# Nanobody design against a Bacteroidota carrier domain

The nanobody covers a largely helical face of a carrier domain-containing protein from a Bacteroidota bacterium, where hydrophobic side chains lie beside an acidic loop. All structures and outcomes here are computed, and none has been measured.

Target sequence: MSDKLKIEEALFAYVKENTYKETDSLTADTMLFVEGIFDSMGFALLLDHLEEAFGVSPDDDDLVEENFESINAIVAFIEKKRLSDS

Starting nanobody: QVKLEESGGGLVQAGRSLRLSCAASEHNVKILNMGWFRQAPGKERESVAVIFVVNSQTSYADSVKGRFTISRDNAKKTLYLQMNSLKPEDTAVYYCAAQLVKSGEFDSWGQGTQVTVSS

Folding the sequences together gives this model.
Amino acid sequence: MSDKLKIEEALFAYVKENTYKETDSLTADTMLFVEGIFDSMGFALLLDHLEEAFGVSPDDDDLVEENFESINAIVAFIEKKRLSDS
Amino acid sequence: QVKLEESGGGLVQAGRSLRLSCAASEHNVKILNMGWFRQAPGKERESVAVIFVVNSQTSYADSVKGRFTISRDNAKKTLYLQMNSLKPEDTAVYYCAAQLVKSGEFDSWGQGTQVTVSS
């Protein structure tokens, strides 16, 4: 629970600093790509951030919308990948 | 590194349809975008359609919008281009291409497949 909250807070900060879009309405369920907060380049940079900040490197088969569409999705993905490494 | 192989080209009458396929045959690669490009004789290669692999968001050249549809089967890692209402101006060599996550540009290319549209 506290790790999940820490991951969520870090992702909020990352998203707010790495988009040109207004983020006052950003929530953990905001659809990051549908709403234009990130594009394909933002996704590539997000993947670099996940590895650097959380030690998570998605496999080719992980590159699906379900895993990255929102902050909640990314948190769940990080937790899933960390458990498979333990 | 992605190996790409196009198929489905040929000679077709104007107003008819053709579907191109592109098989990606590499493991352990992180593909960011895939696309179809074309090059007519004496012209520069141009983007036709691009798909963002993760959410299937698409973009099209104005000249094909409403007539061509790009799609991808994520399980088979196969890219398609449905080409409807073909015009002689669509005659070109069509290339499948991929952009990997770490690349700033499309850097994997197929050999191309000829599409010829007769009036």
């Amino acid at each position: 629970m506290s790790d999940k909250l820490k991951i969520e807070e870090a992702l909020f900060a990352y998203v707010k600093e790495n988009t040109y879009k207004e983020t006052d309405s950003l929530t953990a369920d905001t659809m990051l790509f549908v709403e234009g907060i990130f594009d394909s380049m933002g996704f590539a940079l997000l993947l670099d951030h996940l590895e650097e900040a959380f030690g998570v490197s998605p496999d080719d088969d992980d590159l699906v919308e379900e895993n990255f569409e929102s902050i909640n999705a990314i948190v769940a993905f990080i937790e899933k990948k960390r458990l498979s490494d333990s | 590194q992605v190996k790409l192989e196009e198929s489905g080209g040929g000679l077709v009458q104007a107003g008819r349809s053709l579907r191109l396929s592109c098989a990606a045959s590499e493991h352990n690669v992180k593909i960011l975008n895939m696309g179809w490009f074309r090059q007519a004789p004496g012209k520069e290669r141009e983007s036709v359609a691009v798909i963002f692999v993760v959410n299937s968001q698409t973009s099209y050249a104005d000249s094909v919008k409403g007539r061509f549809t790009i799609s991808r089967d994520n399980a088979k890692k196969t890219l398609y281009l449905q080409m409807n209402s073909l015009k002689p101006e669509d005659t070109a060599v069509y290339y499948c291409a991929a952009q990997l996550v770490k690349s700033g540009e499309f850097d994997s290319w197929g050999q191309g497949t000829q599409v010829t549209v007769s009036s």

Numbering is sequential along each chain and follows no antibody scheme. In the starting model, the binder's CDR1 meets target Ser40, Phe43, Ala44 and the loop around Pro58. CDR2 lies across target Phe33, Phe43, Leu63 and Glu65, while CDR3 reaches Ala44, Leu47 and Asp48. Each variant is built on the best design so far, called the parent, and compared with it.

## 1. V54L

Incorporating V54L is predicted to boost affinity. In CDR2, Val54 rests against target Phe43, Leu63 and Glu65, and its backbone hydrogen-bonds to that of Glu65. Leucine keeps the packing with Phe43 and Glu65 and reaches Phe33 and Val64, giving up Leu63 and the hydrogen bond. Its longer side chain probably fills this hydrophobic patch better. The variant becomes the parent.

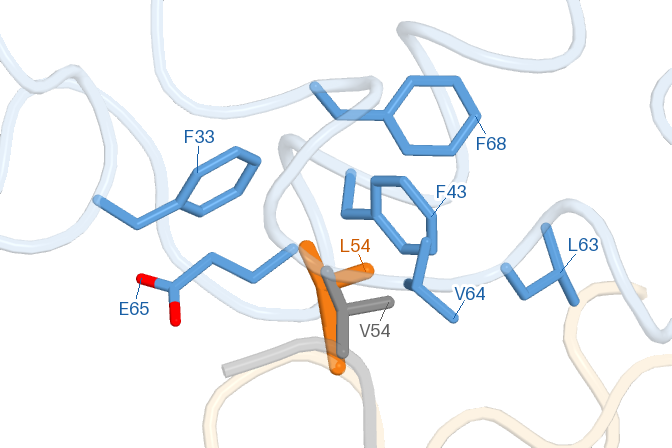
V54L beside target Phe33, Phe43, Val64 and Glu65, with the old side chain in gray, the new one in orange and target residues in blue. In every panel, a dashed line is a polar contact in that particular model; the text counts only contacts that most of the models share.

## 2. V29I and L54S

The V29I/L54S variant is predicted to be a far worse binder than the parent. In CDR1, Val29 only grazes target Asp60, whereas Leu54 sits against the target's phenylalanines. The variant has no reliable modelled placement. Losing hydrophobic bulk to a small, polar serine is a plausible cause, but the substitutions are not tested separately.

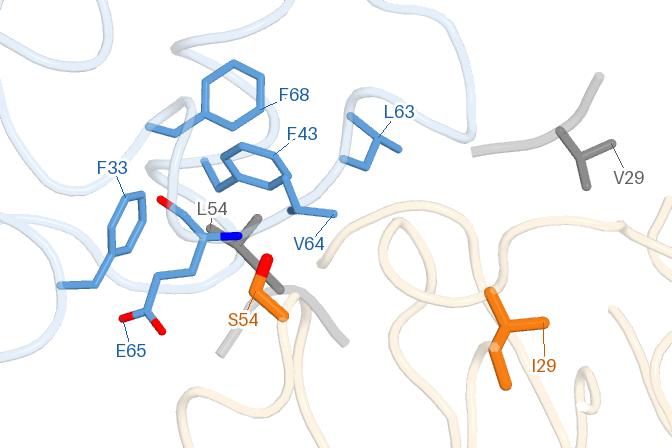
V29I and L54S overlaid on the parent's pose, with target Phe33, Phe43, Val64 and Glu65.

## 3. K30Y

Compared with the parent, the K30Y variant ranks lower for predicted binding. Lys30 in CDR1 hydrogen-bonds to the backbone of target Pro58 and leans on Leu63. Tyrosine does both and adds packing against Pro58, so the contacts do not explain the decline. A rigid ring may fit this loop less comfortably than a flexible chain.

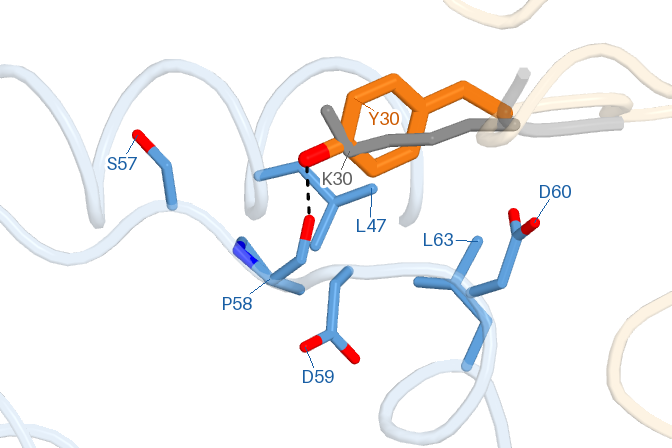
K30Y next to target Pro58, Asp60 and Leu63.

## 4. N55L

In the prediction, N55L appears to compromise binding severely. Asn55 in CDR2 lies against target Glu65, and with leucine there the complex cannot be modelled with confidence. Leucine brings branched, nonpolar bulk next to a charged residue, which may be a poor match in both shape and polarity.

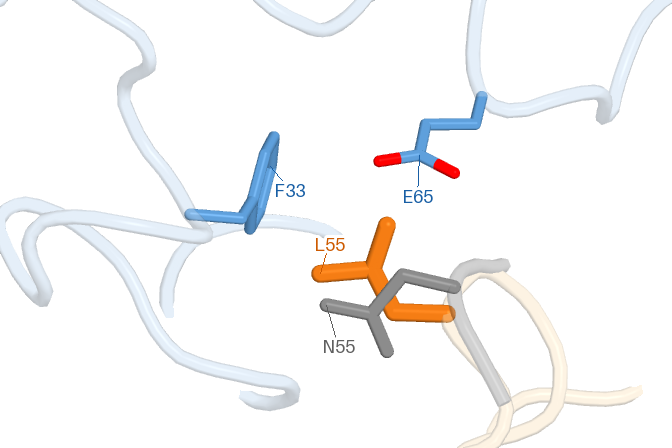
N55L with target Phe33 and Glu65.

## 5. N33S and F52Y

Introducing N33S and F52Y into the binder sharply lowers its predicted affinity. Asn33 in CDR1 just brushes target Ser40, while Phe52 in CDR2 nestles among target Phe33, Asp39, Ser40 and Phe43. No dependable pose emerges for the variant. Tyrosine's hydroxyl may find no room, or serine may be too short to engage Ser40, and this pairing cannot tell the two apart.

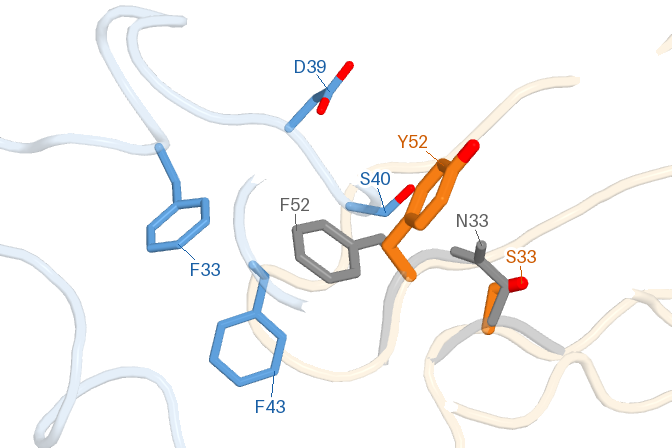
N33S and F52Y overlaid on the parent's pose, near target Phe33, Asp39, Ser40 and Phe43.

## 6. N55R

Swapped into the parent, N55R greatly impairs predicted binding. Arginine could in principle turn Asn55's contact with target Glu65 into a salt bridge, yet the model finds no convincing docking. Taken with the leucine result, this suggests that the position has little room for bulkier side chains, even one of complementary charge.

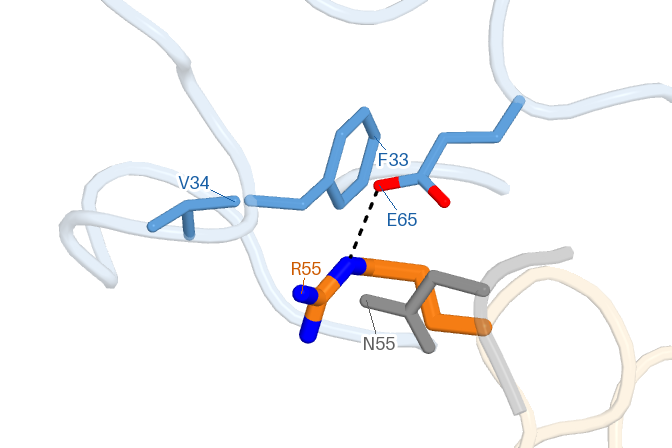
N55R with target Phe33, Val34 and Glu65.

## 7. L32F

Incorporating L32F is expected to reduce affinity sharply. Leu32 in CDR1 lies against the target helix at Ser40 and Ala44, and phenylalanine leaves the binder's position uncertain. These small target residues let the binder come close to the helix, so an aromatic ring may be too large for the gap.

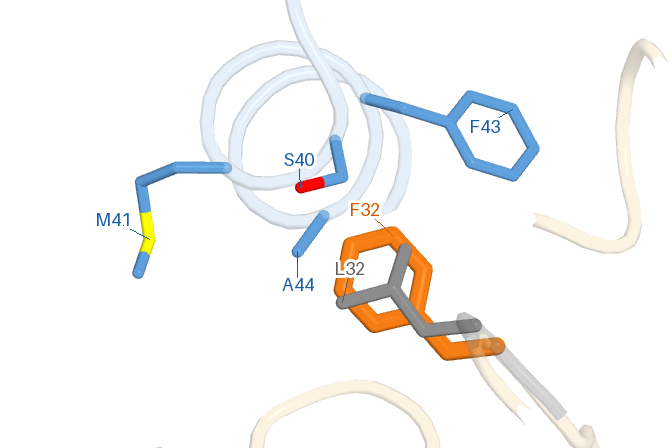
L32F facing target Ser40, Phe43 and Ala44.

## 8. L32E and L54N

The L32E/L54N variant is modelled as a much poorer binder than the parent. Leu32 normally covers target Ser40 and Ala44, and Leu54 the patch around Phe33 and Phe43. With both replaced, there is no trustworthy pose. Burying a carboxylate and an amide against largely nonpolar surface is probably costly, though the share of each is unknown.

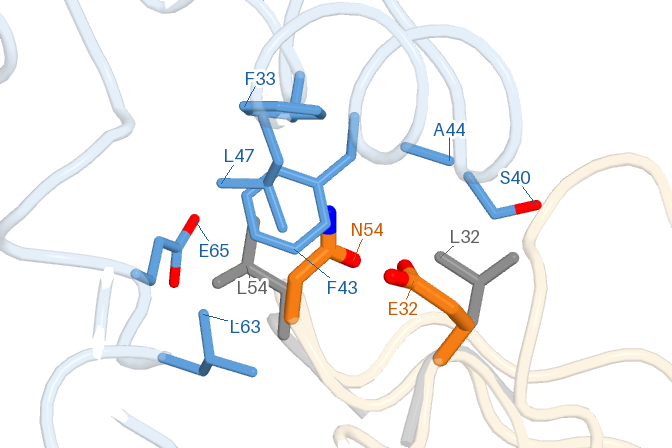
L32E and L54N overlaid on the parent's pose, with target Phe33, Ser40, Phe43 and Ala44.

## 9. L32F and L54I

Set against the parent, the L32F/L54I variant ranks far lower for predicted binding. Both leucines give way to other hydrophobic residues, but no well-defined complex results. L32F alone already has this effect, so the variant says little about whether isoleucine could take over Leu54's packing against target Phe33 and Phe43.

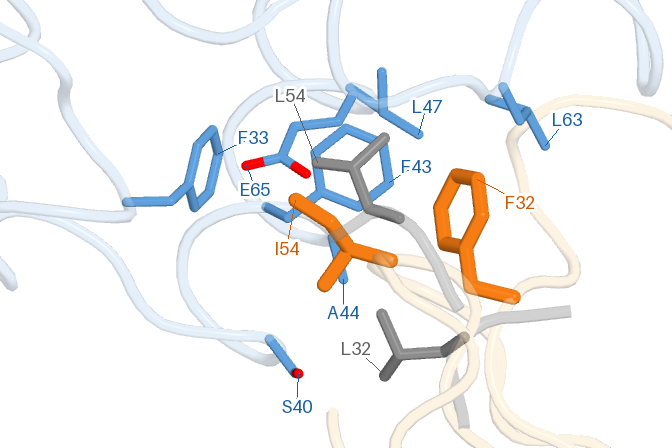
L32F and L54I among target Phe33, Ser40, Phe43 and Ala44.

## 10. K30Q

In the prediction, K30Q appears to be roughly neutral. Like Lys30, glutamine hydrogen-bonds to the backbone of target Pro58 and rests on Leu63. A flexible chain with a hydrogen-bond donor seems sufficient, and the positive charge looks dispensable despite the nearby acidic residues. The parent keeps Lys30.

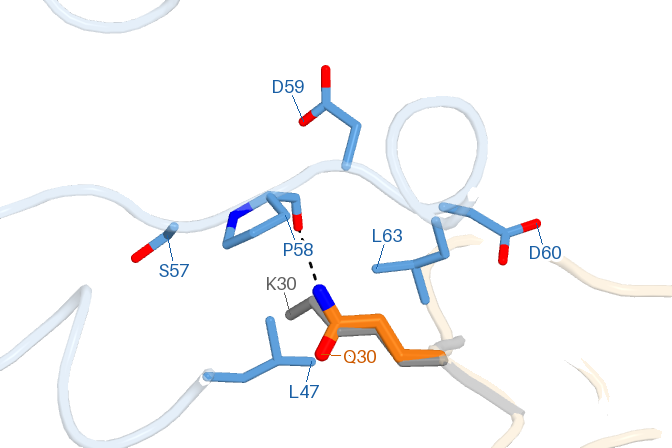
K30Q next to target Pro58, Asp60 and Leu63.

## 11. L32P and L54A

Introducing L32P and L54A lowers predicted affinity by a wide margin, and the binder can no longer be placed reliably. Proline may distort CDR1 where Leu32 meets target Ser40 and Ala44. Alanine removes most of the side chain that Leu54 presents to target Phe33 and Phe43. Either change could be responsible.

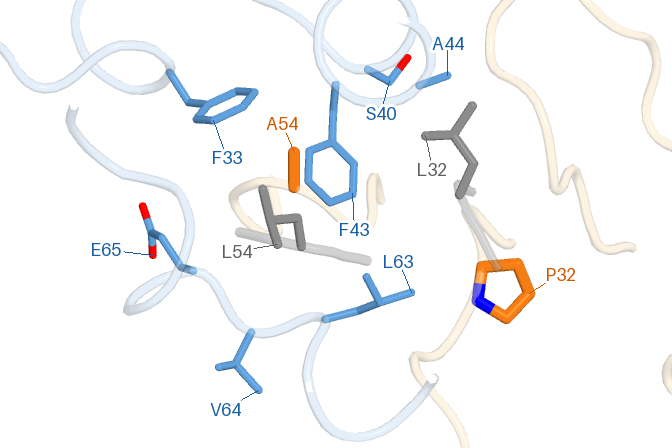
L32P and L54A overlaid on the parent's pose, with target Phe33, Ser40, Phe43 and Ala44.

## 12. N33D

Swapped into the parent, N33D leaves predicted binding about the same. Asn33 makes only marginal contact with target Ser40 in this parent, whereas the similarly shaped aspartate hydrogen-bonds to it. Elsewhere, the binder's framework residue Lys77 loses its salt bridge to target Asp60, so gain and loss may cancel. The substitution is not carried forward.

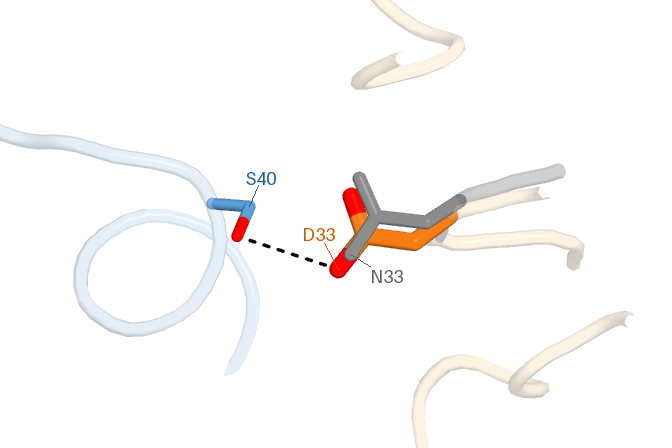
N33D opposite target Ser40.

## 13. G104R

Incorporating G104R is predicted to raise affinity. Gly104 in CDR3 has no consistent contact with the target, and arginine only skims target Met41, which hardly accounts for the gain. Replacing glycine may stiffen the loop, or the added positive charge may suit this acidic target. The variant, carrying V54L and G104R, becomes the parent.

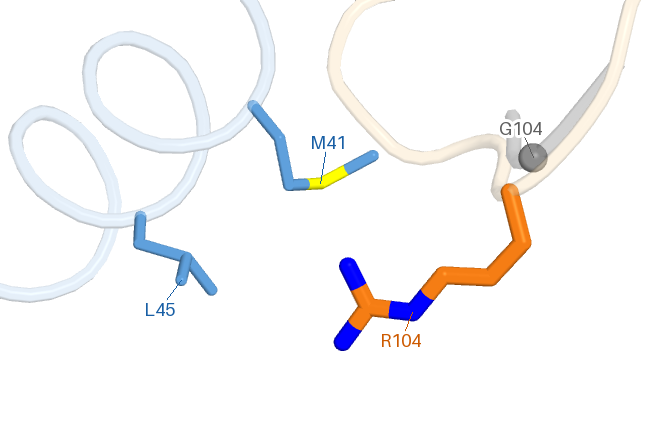
G104R near target Met41 and Leu45.

## 14. N33A

The N33A variant is predicted to be a far weaker binder than the parent. In the current parent, Asn33 hydrogen-bonds to target Ser40, which alanine scarcely reaches.

Other contacts shift too. Binder Gln99 picks up a hydrogen bond to Ser40, Leu32 meets target Phe43, and Arg104 settles on target Leu45, while binder Val101 leaves target Ala44 and Leu47. The new contacts apparently cannot make up for a polar side chain at position 33.

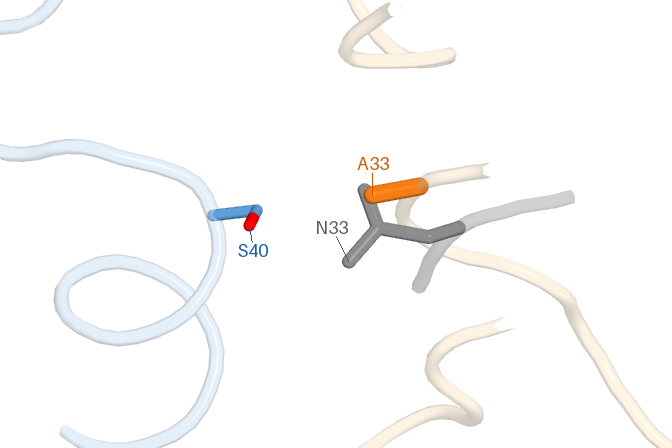
N33A opposite target Ser40.

## 15. N33T

Relative to the parent, the N33T variant ranks lower for predicted binding, though the drop is smaller than with alanine. Asn33's hydrogen bond to target Ser40 gives way to a glancing contact. Polarity alone seems insufficient: asparagine and aspartate probably have a reach and geometry that the shorter threonine lacks.

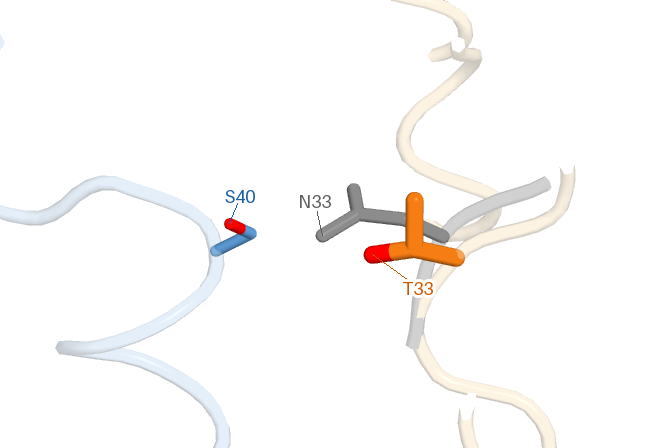
N33T opposite target Ser40.

## 16. K30Q and N55T

In the prediction, K30Q and N55T together appear to boost binding greatly. Lys30 in this parent rests on target Leu63, and Gln30 adds a hydrogen bond to the backbone of target Pro58. Thr55 keeps Asn55's contact with target Glu65 and also packs against target Phe33.

Nearby, binder Leu54 gains target Leu63, and binder Gln57 hydrogen-bonds to the backbone of Phe33. Binder Val101 loses target Ala44 and Leu47.

K30Q was neutral in an earlier parent, which points toward N55T, but threonine is not tested alone and the two may cooperate. Compact and partly polar, it plausibly fits between Phe33 and Glu65 where leucine and arginine do not. Both substitutions enter the parent.

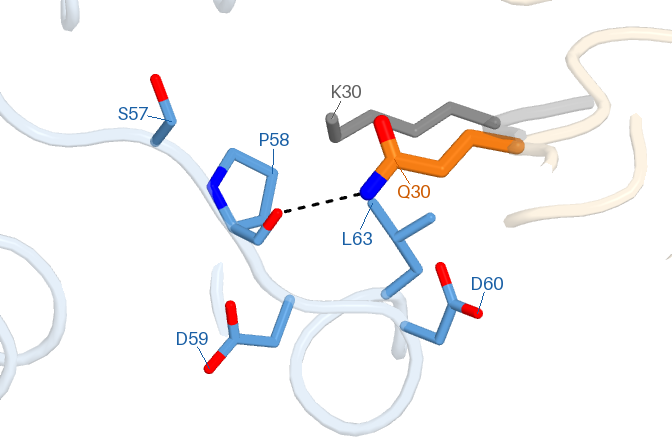
The K30Q substitution beside target Pro58, Asp60 and Leu63.

## 17. F52S

Introducing F52S into the binder steeply lowers its predicted affinity. Phe52 sits against target Phe33, Asp39, Ser40 and Phe43, and the serine variant yields no credible pose. Removing the ring probably leaves a cavity beside the target's phenylalanines. The parent is unchanged.

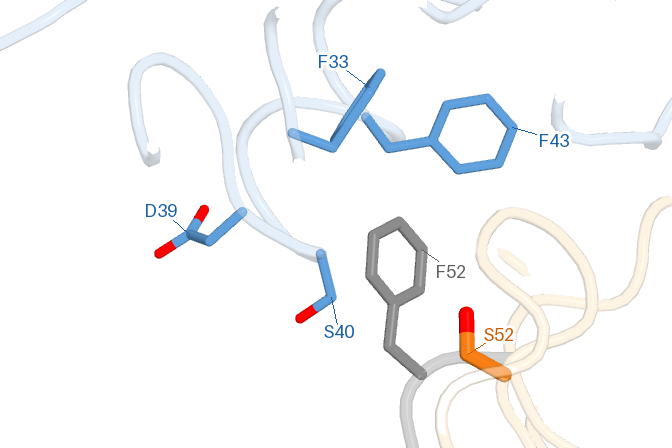
F52S among target Phe33, Asp39, Ser40 and Phe43.

## The final design

The best design is variant 16, which carries K30Q, V54L, N55T and G104R. It is predicted to bind far better than the starting nanobody, and its interface is modelled with confidence.

Final sequence: QVKLEESGGGLVQAGRSLRLSCAASEHNVQILNMGWFRQAPGKERESVAVIFVLTSQTSYADSVKGRFTISRDNAKKTLYLQMNSLKPEDTAVYYCAAQLVKSREFDSWGQGTQVTVSS

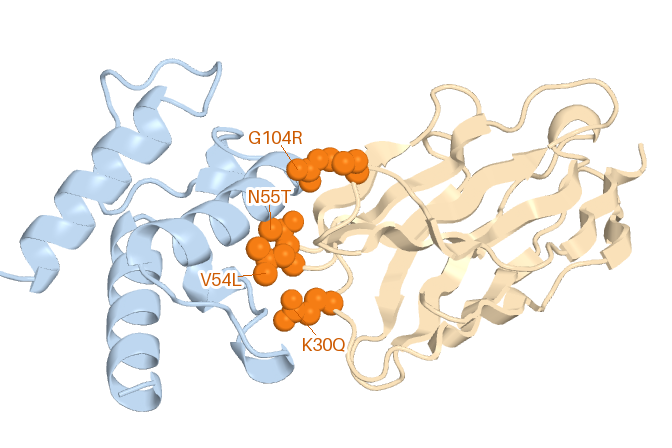
The final complex, with the target in pale blue, the binder in pale orange and the side chains that differ from the start as orange spheres.

## What this target wants from a binder

The predictions favor close hydrophobic packing by CDR2 around target Phe33 and Phe43. Binder position 52 suits phenylalanine, and position 54 does better with leucine than valine. Position 55 favors a compact, partly polar residue, with threonine in the best design. Beside it, binder Gln57 hydrogen-bonds to the target backbone.

In CDR1, the models favor leucine at position 32, against target Ser40 and Ala44, and asparagine or aspartate at 33 to hydrogen-bond with Ser40. Position 30 suits a flexible donor, glutamine or lysine, facing the backbone of target Pro58. In CDR3, arginine is preferred to glycine at 104, for reasons the contacts leave open.

The predictions argue against aromatic rings at 30 and 32, alanine or threonine at 33, serine at 52, and leucine or arginine at 55. Small or polar replacements for Leu32 and Leu54 also look risky, although they appear only in paired substitutions.